Antibody Fv variants against the FtsQ POTRA domain

The target was the POTRA domain of cell division protein FtsQ from Zymomonas mobilis subsp. mobilis.

Target sequence: FSVRHVEIVGLHHMDRQAIYDIASTQQNLAMPLVDLNAIRDRLLRFGWIEDARVSRRWPDTLVVDIVER

Starting Fv, with heavy chain (HC) and light chain (LC) each numbered sequentially: VH: QVQLVQSGAEVKKPGASVKVSCKASGYTFLDYNINWMRQAPGQGLEWMGWIVPMKRFTTYADKFQGRVTFTLDTSISTAYMELSRLRSDDTAVYYCARMVVKGSKEKLDYWGQGTLVTVSS VL: DVVMTQSPLSLPVTLGQPASISCRSSQSLSSGLGNNFLHWYLQKPGQSPQLLIYLGSNRFSGVPDRFSGSGSGTDFTLKISRVEAEDVGVYYCMQTLYSPFTFGQGTKLEIK

A model of the two together, with the target as the first chain:
């Protein structure tokens, strides 16, 4: 199964496009090949993100759960 | 205007440490992270890592993990890179550069002038 | 690590002629929004690198419009429509999607 969807949750005030721009780079990769921690760390460079969690929802979805500062 | 001004050239012996400063001006220091790069004489560029001033989050390239430390003094808008246990192949020009931590379009837009560190016995 | 491969490594060009530099990445750098996490820099002799093109195709402020970037996925190109004397130096591509951020080997542009 390949990554087909990116689902972003937990945003209230931040620019959703900035998060989607990073996470959507994983579209069309095989689901097991996505390095969830690498994507999480890449997102944590944004100063307005307190925490992030990147997880798989099988068969084809990445879930990005954001905690805003 | 935006400036990143680095400390002067250094000559070190193998086994020593060096600390390079990068003073920022002309912008809001907390709105950008600071990346560190180096360039050995006649060679290409190599990324060492970054520090996010807003939350003091650091990332080091694996090659430098355990030998490099990034720190800040936000009161004077200055970032520091310290590299320990120097060897001759650490001889390089070291650069700082800023990258925006707000907004959607990231770029390393302004670089410091570089700091030559020479490691010789 | 993402390997960035530039070609050519040496590029002698006659003044006023076009130039083209290729950069290939070992992994895709493209987003679902059409952005590419690839940037182009020029390092003029004796200077620090300066940004030319960011996110694949965006010219940085003050960069002449004779510079353009294109490509997607793993294949990217920097073009100079008419080379000027001030364009001499080493050109680098850089990816900023995967840690560690990595650079191409550089392309030295010279006037012949």
């Amino acid at each position: 199964f390949s990554v087909r969807h990116v689902e972003i949750v937990g945003l209230h005030h931040m620019d959703r496009q900035a998060i989607y721009d990073i996470a959507s780079t994983q579209q069309n990769l095989a689901m097991p090949l996505v390095d969830l921690n690498a994507i999480r760390d890449r997102l944590l460079r944004f100063g307005w993100i307190e925490d992030a969690r990147v997880s798989r929802r099988w068969p084809d979805t990445l879930v990005v759960d954001i905690v805003e500062r | 205007q935006v400036q990143l001004v680095q400390s002067g050239a250094e000559v070190k012996k193998p086994g020593a440490s060096v600390k390079v400063s990068c003073k920022a001006s002309g912008y809001t220091f907390l709105d950008y992270n600071i990346n560190w790069m180096r360039q050995a004489p006649g060679q290409g560029l190599e990324w060492m890592g970054w520090i996010v001033p807003m939350k003091r989050f650091t990332t080091y390239a694996d090659k430098f993990q355990g030998r490099v430390t990034f720190t800040l003094d936000t009161s004077i808008s200055t970032a520091y890179m310290e590299l320990s246990r120097l060897r001759s192949d650490d001889t390089a020009v070291y650069y700082c550069a800023r990258m925006v931590v707000k907004g959607s379009k990231e770029k390393l837009d302004y670089w410091g002038q570089g700091t030559l560190v020479t490691v010789s016995s | 690590d993402v390997v960035m491969t530039q070609s050519p490594l040496s590029l002698p060009v006659t003044l006023g002629q076009p130039a083209s530099i290729s950069c290939r990445s070992s992994q895709s750098l493209s987003s679902g929004l059409g952005n590419n996490f690839l940037h182009w820099y020029l390092q003029k002799p004796g200077q620090s690198p300066q940004l030319l093109i960011y996110l694949g195709s965006n010219r940085f402020s003050g960069v002449p419009d004779r510079f353009s970037g294109s490509g997607s996925g793993t294949d990217f190109t920097l073009k100079i429509s008419r080379v000027e004397a001030e364009d001499v130096g080493v050109y680098y591509c850089m990816q900023t999607l995967y840690s560690p951020f990595t650079f191409g080997q550089g392309t030295k542009l010279e006037i012949k």

Every structure and outcome here was a computed prediction, not a laboratory measurement.

Trial 1. HC V101I, LC S30L and LC S31T were applied to the starting design, the initial reference. HC Val101 in CDR-H3 had grazed target Arg45 and Phe46. In CDR-L1, LC Ser30 had brushed target Ser24 and Thr25, while LC Ser31 had hydrogen-bonded to target Asp21. The variant ranked far worse and was dropped. No reliable pose emerged, so the contacts could not show which enlarged side chain mattered.

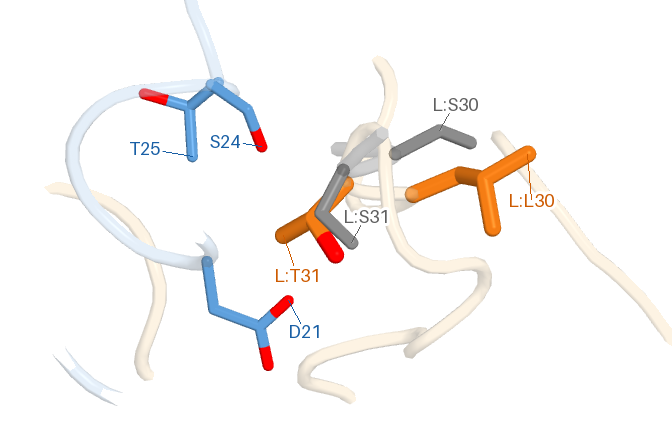
LC S31T and S30L are shown with old side chains gray, new ones orange, and target Asp21, Ser24 and Thr25 blue. Dashes in these pictures mark polar contacts in a single prediction; only those that persist from model to model count as bonds in the text.

Trial 2. HC K55R was paired with HC V101N. In CDR-H2, Lys55 had hydrogen-bonded to the backbone of target Leu44, Phe46 and Ile49, whereas HC Val101 had made only glancing contact. The pair ranked better and became the reference. HC Arg55 kept those bonds and also packed against target Ile49, and HC Asn101 settled on target Gly47 with a backbone-to-backbone hydrogen bond. Arginine's broad, donor-rich tip plausibly suited the carbonyls at this helix end, though either mutation could have supplied the gain.

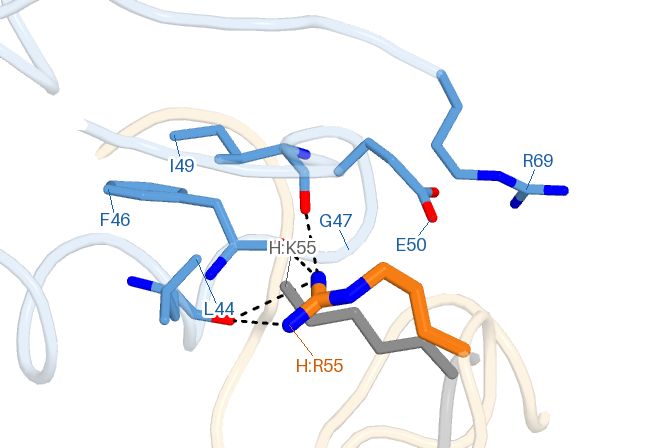
HC K55R is shown with target Leu44, Phe46, Gly47 and Ile49.

Trial 3. HC M54D and HC R55W changed adjacent CDR-H2 residues. Met54 had rested on target Gly47, Trp48 and Arg69, beside the backbone bonds of HC Arg55. Together they were expected to hurt badly, and neither was kept. The Fv could not be placed with confidence. Aspartate probably lacked methionine's nonpolar reach, and tryptophan was unlikely to reproduce arginine's hydrogen bonding.

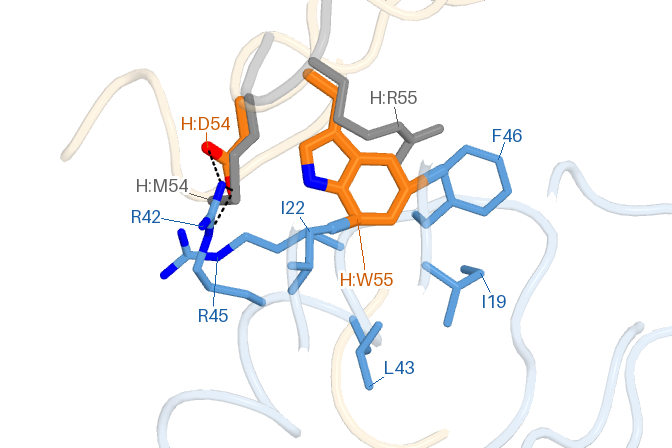
HC R55W and M54D are shown with target Arg42, Arg45 and Phe46, the old binder laid onto the new pose.

Trial 4. HC N101F replaced the asparagine lying on target Gly47, and LC T96D replaced a CDR-L3 threonine whose backbone had bonded to target Arg42. This design ranked far below the reference. HC Phe101 packed against target Phe46, Gly47 and Trp48 but lost the backbone bond, while LC Asp96 added a salt bridge to target Arg45. These mostly favorable contacts did not explain so large a fall, although the bulky ring may have strained CDR-H3.

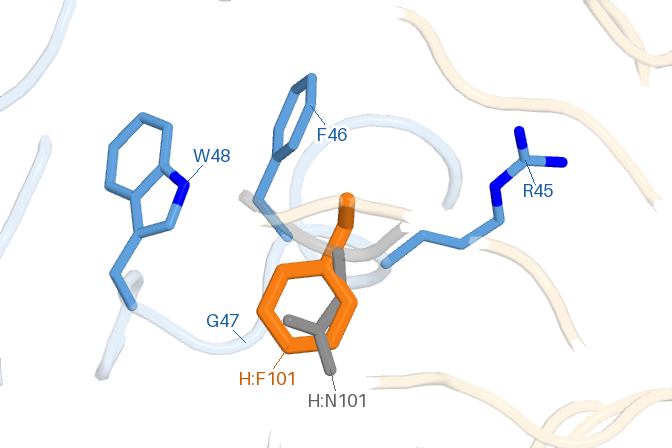
HC N101F is shown with target Arg45, Phe46, Gly47 and Trp48.

Trial 5. HC N101L and LC S31T altered the residues that had bonded to target Gly47 and Asp21, respectively. A far worse ranking left the reference in place. With no trustworthy pose, the cost of a nonpolar leucine could not be separated from that of threonine's extra methyl group.

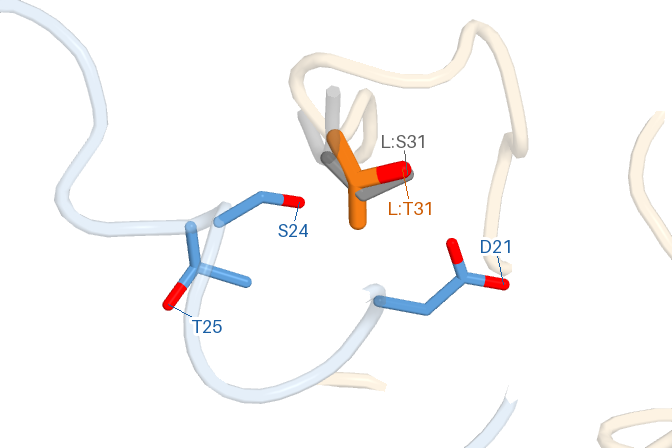
LC S31T is shown with target Asp21, Ser24 and Thr25.

Trial 6. HC M54L came with LC S30L and LC Y98H. The methionine had contacted target Gly47, Trp48 and Arg69, the serine had skimmed target Thr25, and the CDR-L3 tyrosine had hydrogen-bonded to target Gln26. The set was expected to hurt severely and was discarded. Histidine may have been too short to reach target Gln26, but the pose was too uncertain to tell.

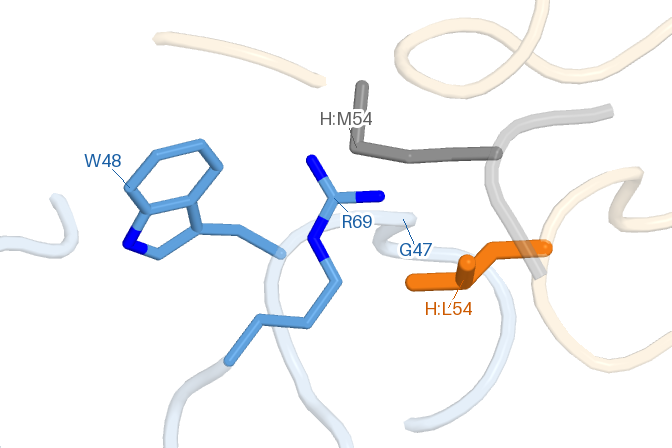
HC M54L is shown with target Gly47, Trp48 and Arg69.

Trial 7. HC M99D and HC K107Y, both in CDR-H3, were combined with LC T96D. HC Met99 had scarcely reached target Arg45, HC Lys107 had lacked a steady contact, and the LC Thr96 backbone had bonded to target Arg42. Ranking slightly better, this became the reference. Both aspartates formed salt bridges with target Arg45, which HC Tyr107 touched lightly. Charge pairing probably helped, perhaps offset by the contacts with target Gly47 lost from HC Met54 and the HC Asn101 backbone. The tolerance of LC T96D here cast suspicion on HC N101F in trial 4.

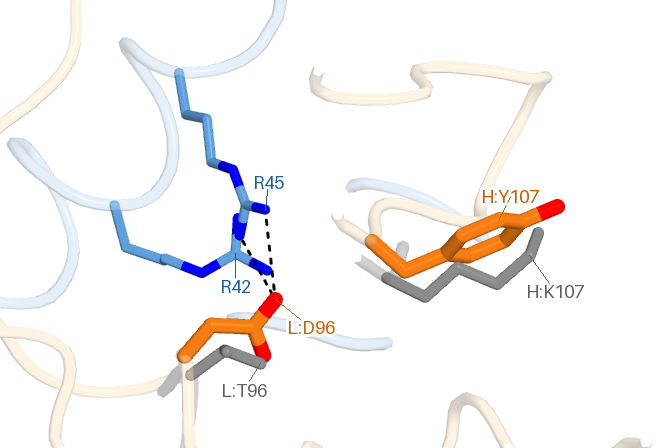
LC T96D and HC K107Y are shown with target Arg42 and Arg45.

Trial 8. HC R55K was tried with LC S31T. Besides its backbone bonds, HC Arg55 had packed against target Ile49, Glu50 and Arg69, and LC Ser31 had engaged target Asp21. The result ranked far worse and was set aside. HC Lys55 retained only the bond to target Ile49. LC Thr31 still bonded to target Asp21, but LC Gly32, Leu33 and Asn35 lost contacts. Both a looser hold on the target backbone and a disturbed CDR-L1 may have contributed.

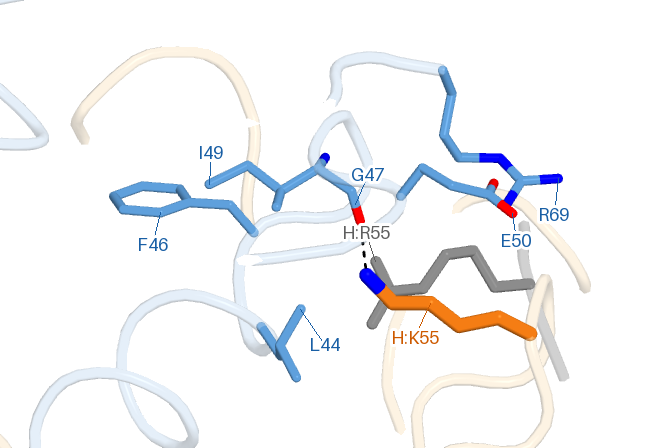
HC R55K is shown with target Leu44, Phe46, Ile49, Glu50 and Arg69.

Trial 9. LC S31T and LC G32S changed the serine facing target Asp21 and the glycine whose backbone had bonded to target Ser24. The reference stood, as the pair ranked far worse. No dependable pose was found. Every design carrying LC S31T had fared badly, suggesting that this loop disliked a branched side chain there, though the mutation was never tested alone.

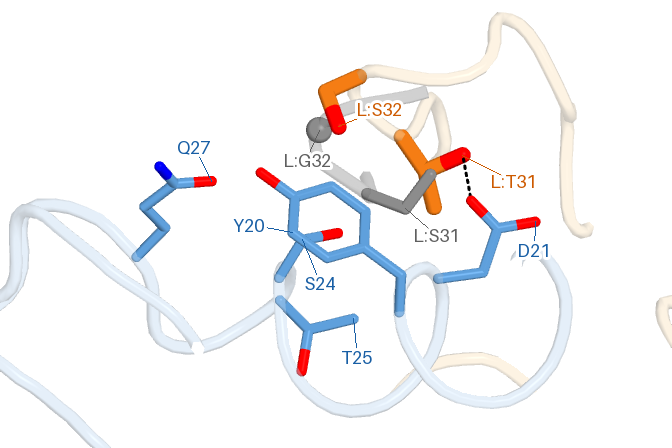
LC S31T and G32S are shown with target Asp21, Ser24 and Gln27.

Trial 10. LC L33S shortened a CDR-L1 leucine that had lain along target Gln17, Tyr20 and Asp21. The ranking was essentially unchanged, and leucine stayed. LC Ser33 still touched target Tyr20 and gained a hydrogen bond to target Asp21, while LC Ser31 lost its own. One polar contact apparently replaced another, and leucine's bulk seemed dispensable.

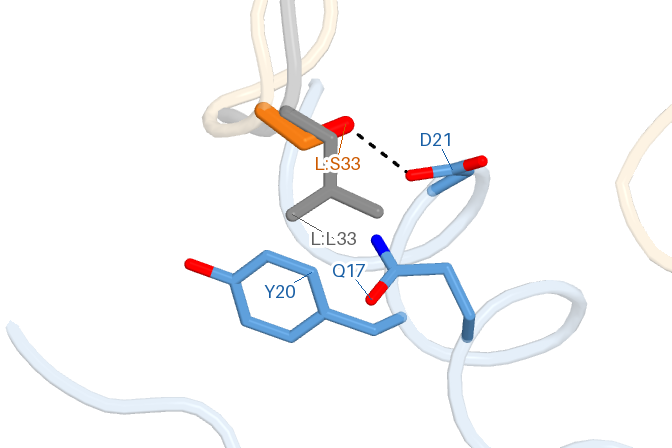
LC L33S is shown with target Gln17, Tyr20 and Asp21.

Trial 11. HC E106D trimmed a CDR-H3 glutamate that had formed salt bridges with target Arg42 and Arg45 and had packed against target Arg45 and Phe46. The mutation was expected to hurt and was not adopted. HC Asp106 reached only target Arg42 and lost the packing. Since the charge was unchanged, glutamate's extra methylene was probably what let it span the arginines.

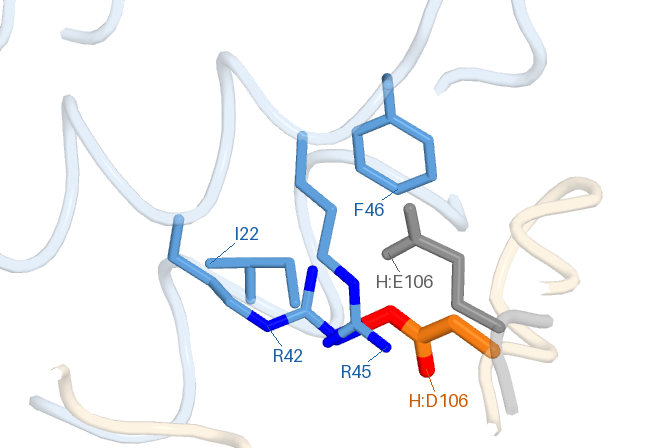
HC E106D is shown with target Arg42, Arg45 and Phe46.

Trial 12. HC E106Y and LC S31H put rings in place of the glutamate bridging target Arg42 and Arg45 and the serine bonded to target Asp21. They ranked far worse and were abandoned. The modelled placement was unreliable, leaving lost charge pairing and crowding in CDR-L1 as untested explanations.

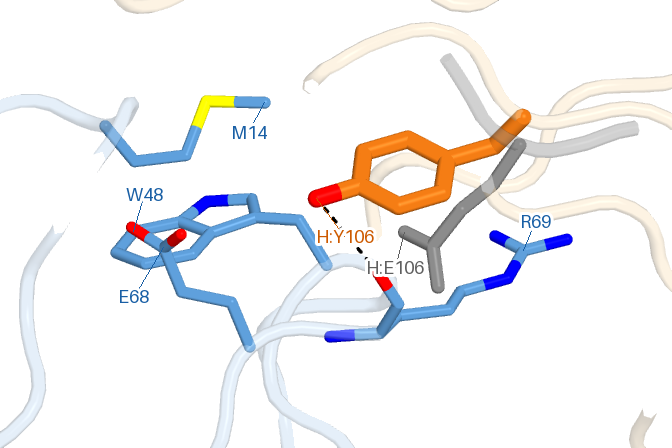
HC E106Y is shown with target Met14, Trp48, Glu68 and Arg69, the old binder laid onto the new pose.

Trial 13. HC F57R exchanged a CDR-H2 phenylalanine that had leaned on target Leu44. This mutation was expected to help, and it entered the reference. HC Arg57 preserved that packing and took over the bonds to the backbone of target Leu44, Phe46 and Ile49. HC Arg55 switched to the backbone of target Gly47, despite lying near the like-charged target Arg69. Position 57 apparently let arginine use both its nonpolar stem and its polar tip.

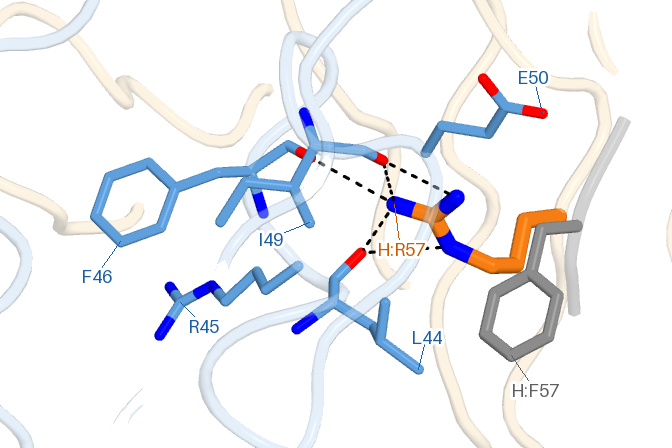
HC F57R is shown with target Leu44, Phe46 and Ile49.

Trial 14. HC R55T, LC G32S and LC D96G were made together. The arginine had bonded to target Gly47, the glycine's backbone to target Ser24, and the aspartate had paired with target Arg45. The combination ranked worse and was not retained. HC Thr55 made only faint contact, LC Gly96 gave up the salt bridge, and HC Arg57 traded its backbone partners for target Glu50. Those losses probably outweighed a new hydrogen bond from LC Ser32 to target Gln27.

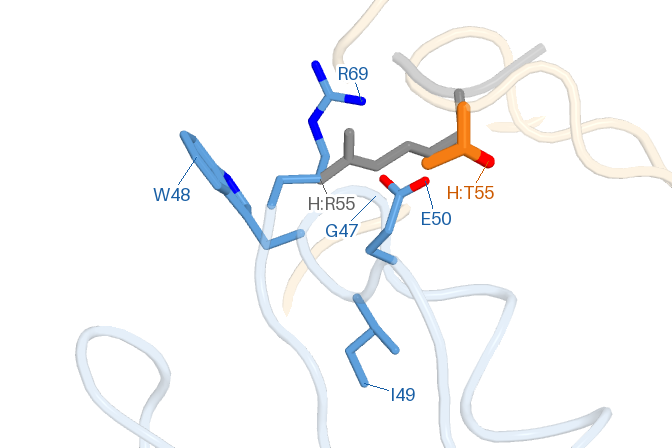
HC R55T is shown with target Gly47, Ile49, Glu50 and Arg69.

The best design came from trial 13 and ranked far better than the start, with a confidently predicted interface. It carried HC K55R, F57R, M99D, V101N and K107Y, plus LC T96D.

Final sequence: VH: QVQLVQSGAEVKKPGASVKVSCKASGYTFLDYNINWMRQAPGQGLEWMGWIVPMRRRTTYADKFQGRVTFTLDTSISTAYMELSRLRSDDTAVYYCARDVNKGSKEYLDYWGQGTLVTVSS VL: DVVMTQSPLSLPVTLGQPASISCRSSQSLSSGLGNNFLHWYLQKPGQSPQLLIYLGSNRFSGVPDRFSGSGSGTDFTLKISRVEAEDVGVYYCMQDLYSPFTFGQGTKLEIK

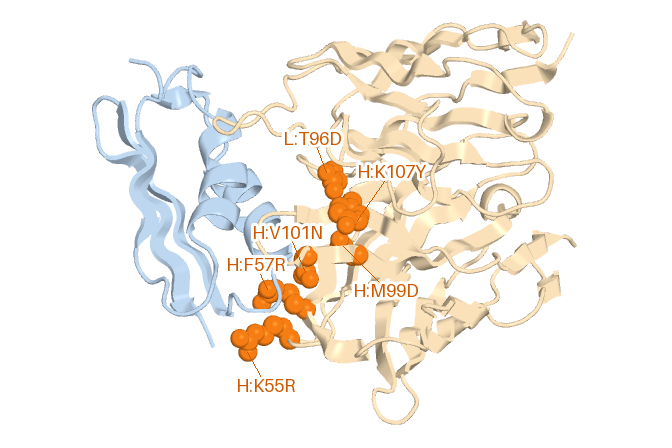
The final complex is shown with the target pale blue, the binder pale orange and side chains differing from the start as orange spheres.

The predictions favored acidic side chains around target Arg42 and Arg45. The clearest case was a full-length glutamate at HC 106, with aspartates at HC 99 and LC 96 supported only in combination. They also favored long hydrogen-bond donors facing the target backbone from Leu44 to Ile49, namely arginine at HC 57 and probably at HC 55, with HC Met54 packing nearby. Along the target helix bearing Asp21, the preferred designs kept small LC Ser31 and Gly32, while LC 33 accepted leucine or serine. Shortening HC Glu106 was disfavored on its own. Other changes to avoid, judged only from combined mutations, were threonine or histidine at LC 31, leucine at LC 30, larger hydrophobic residues at HC 101, and replacement of HC Met54 or Arg55.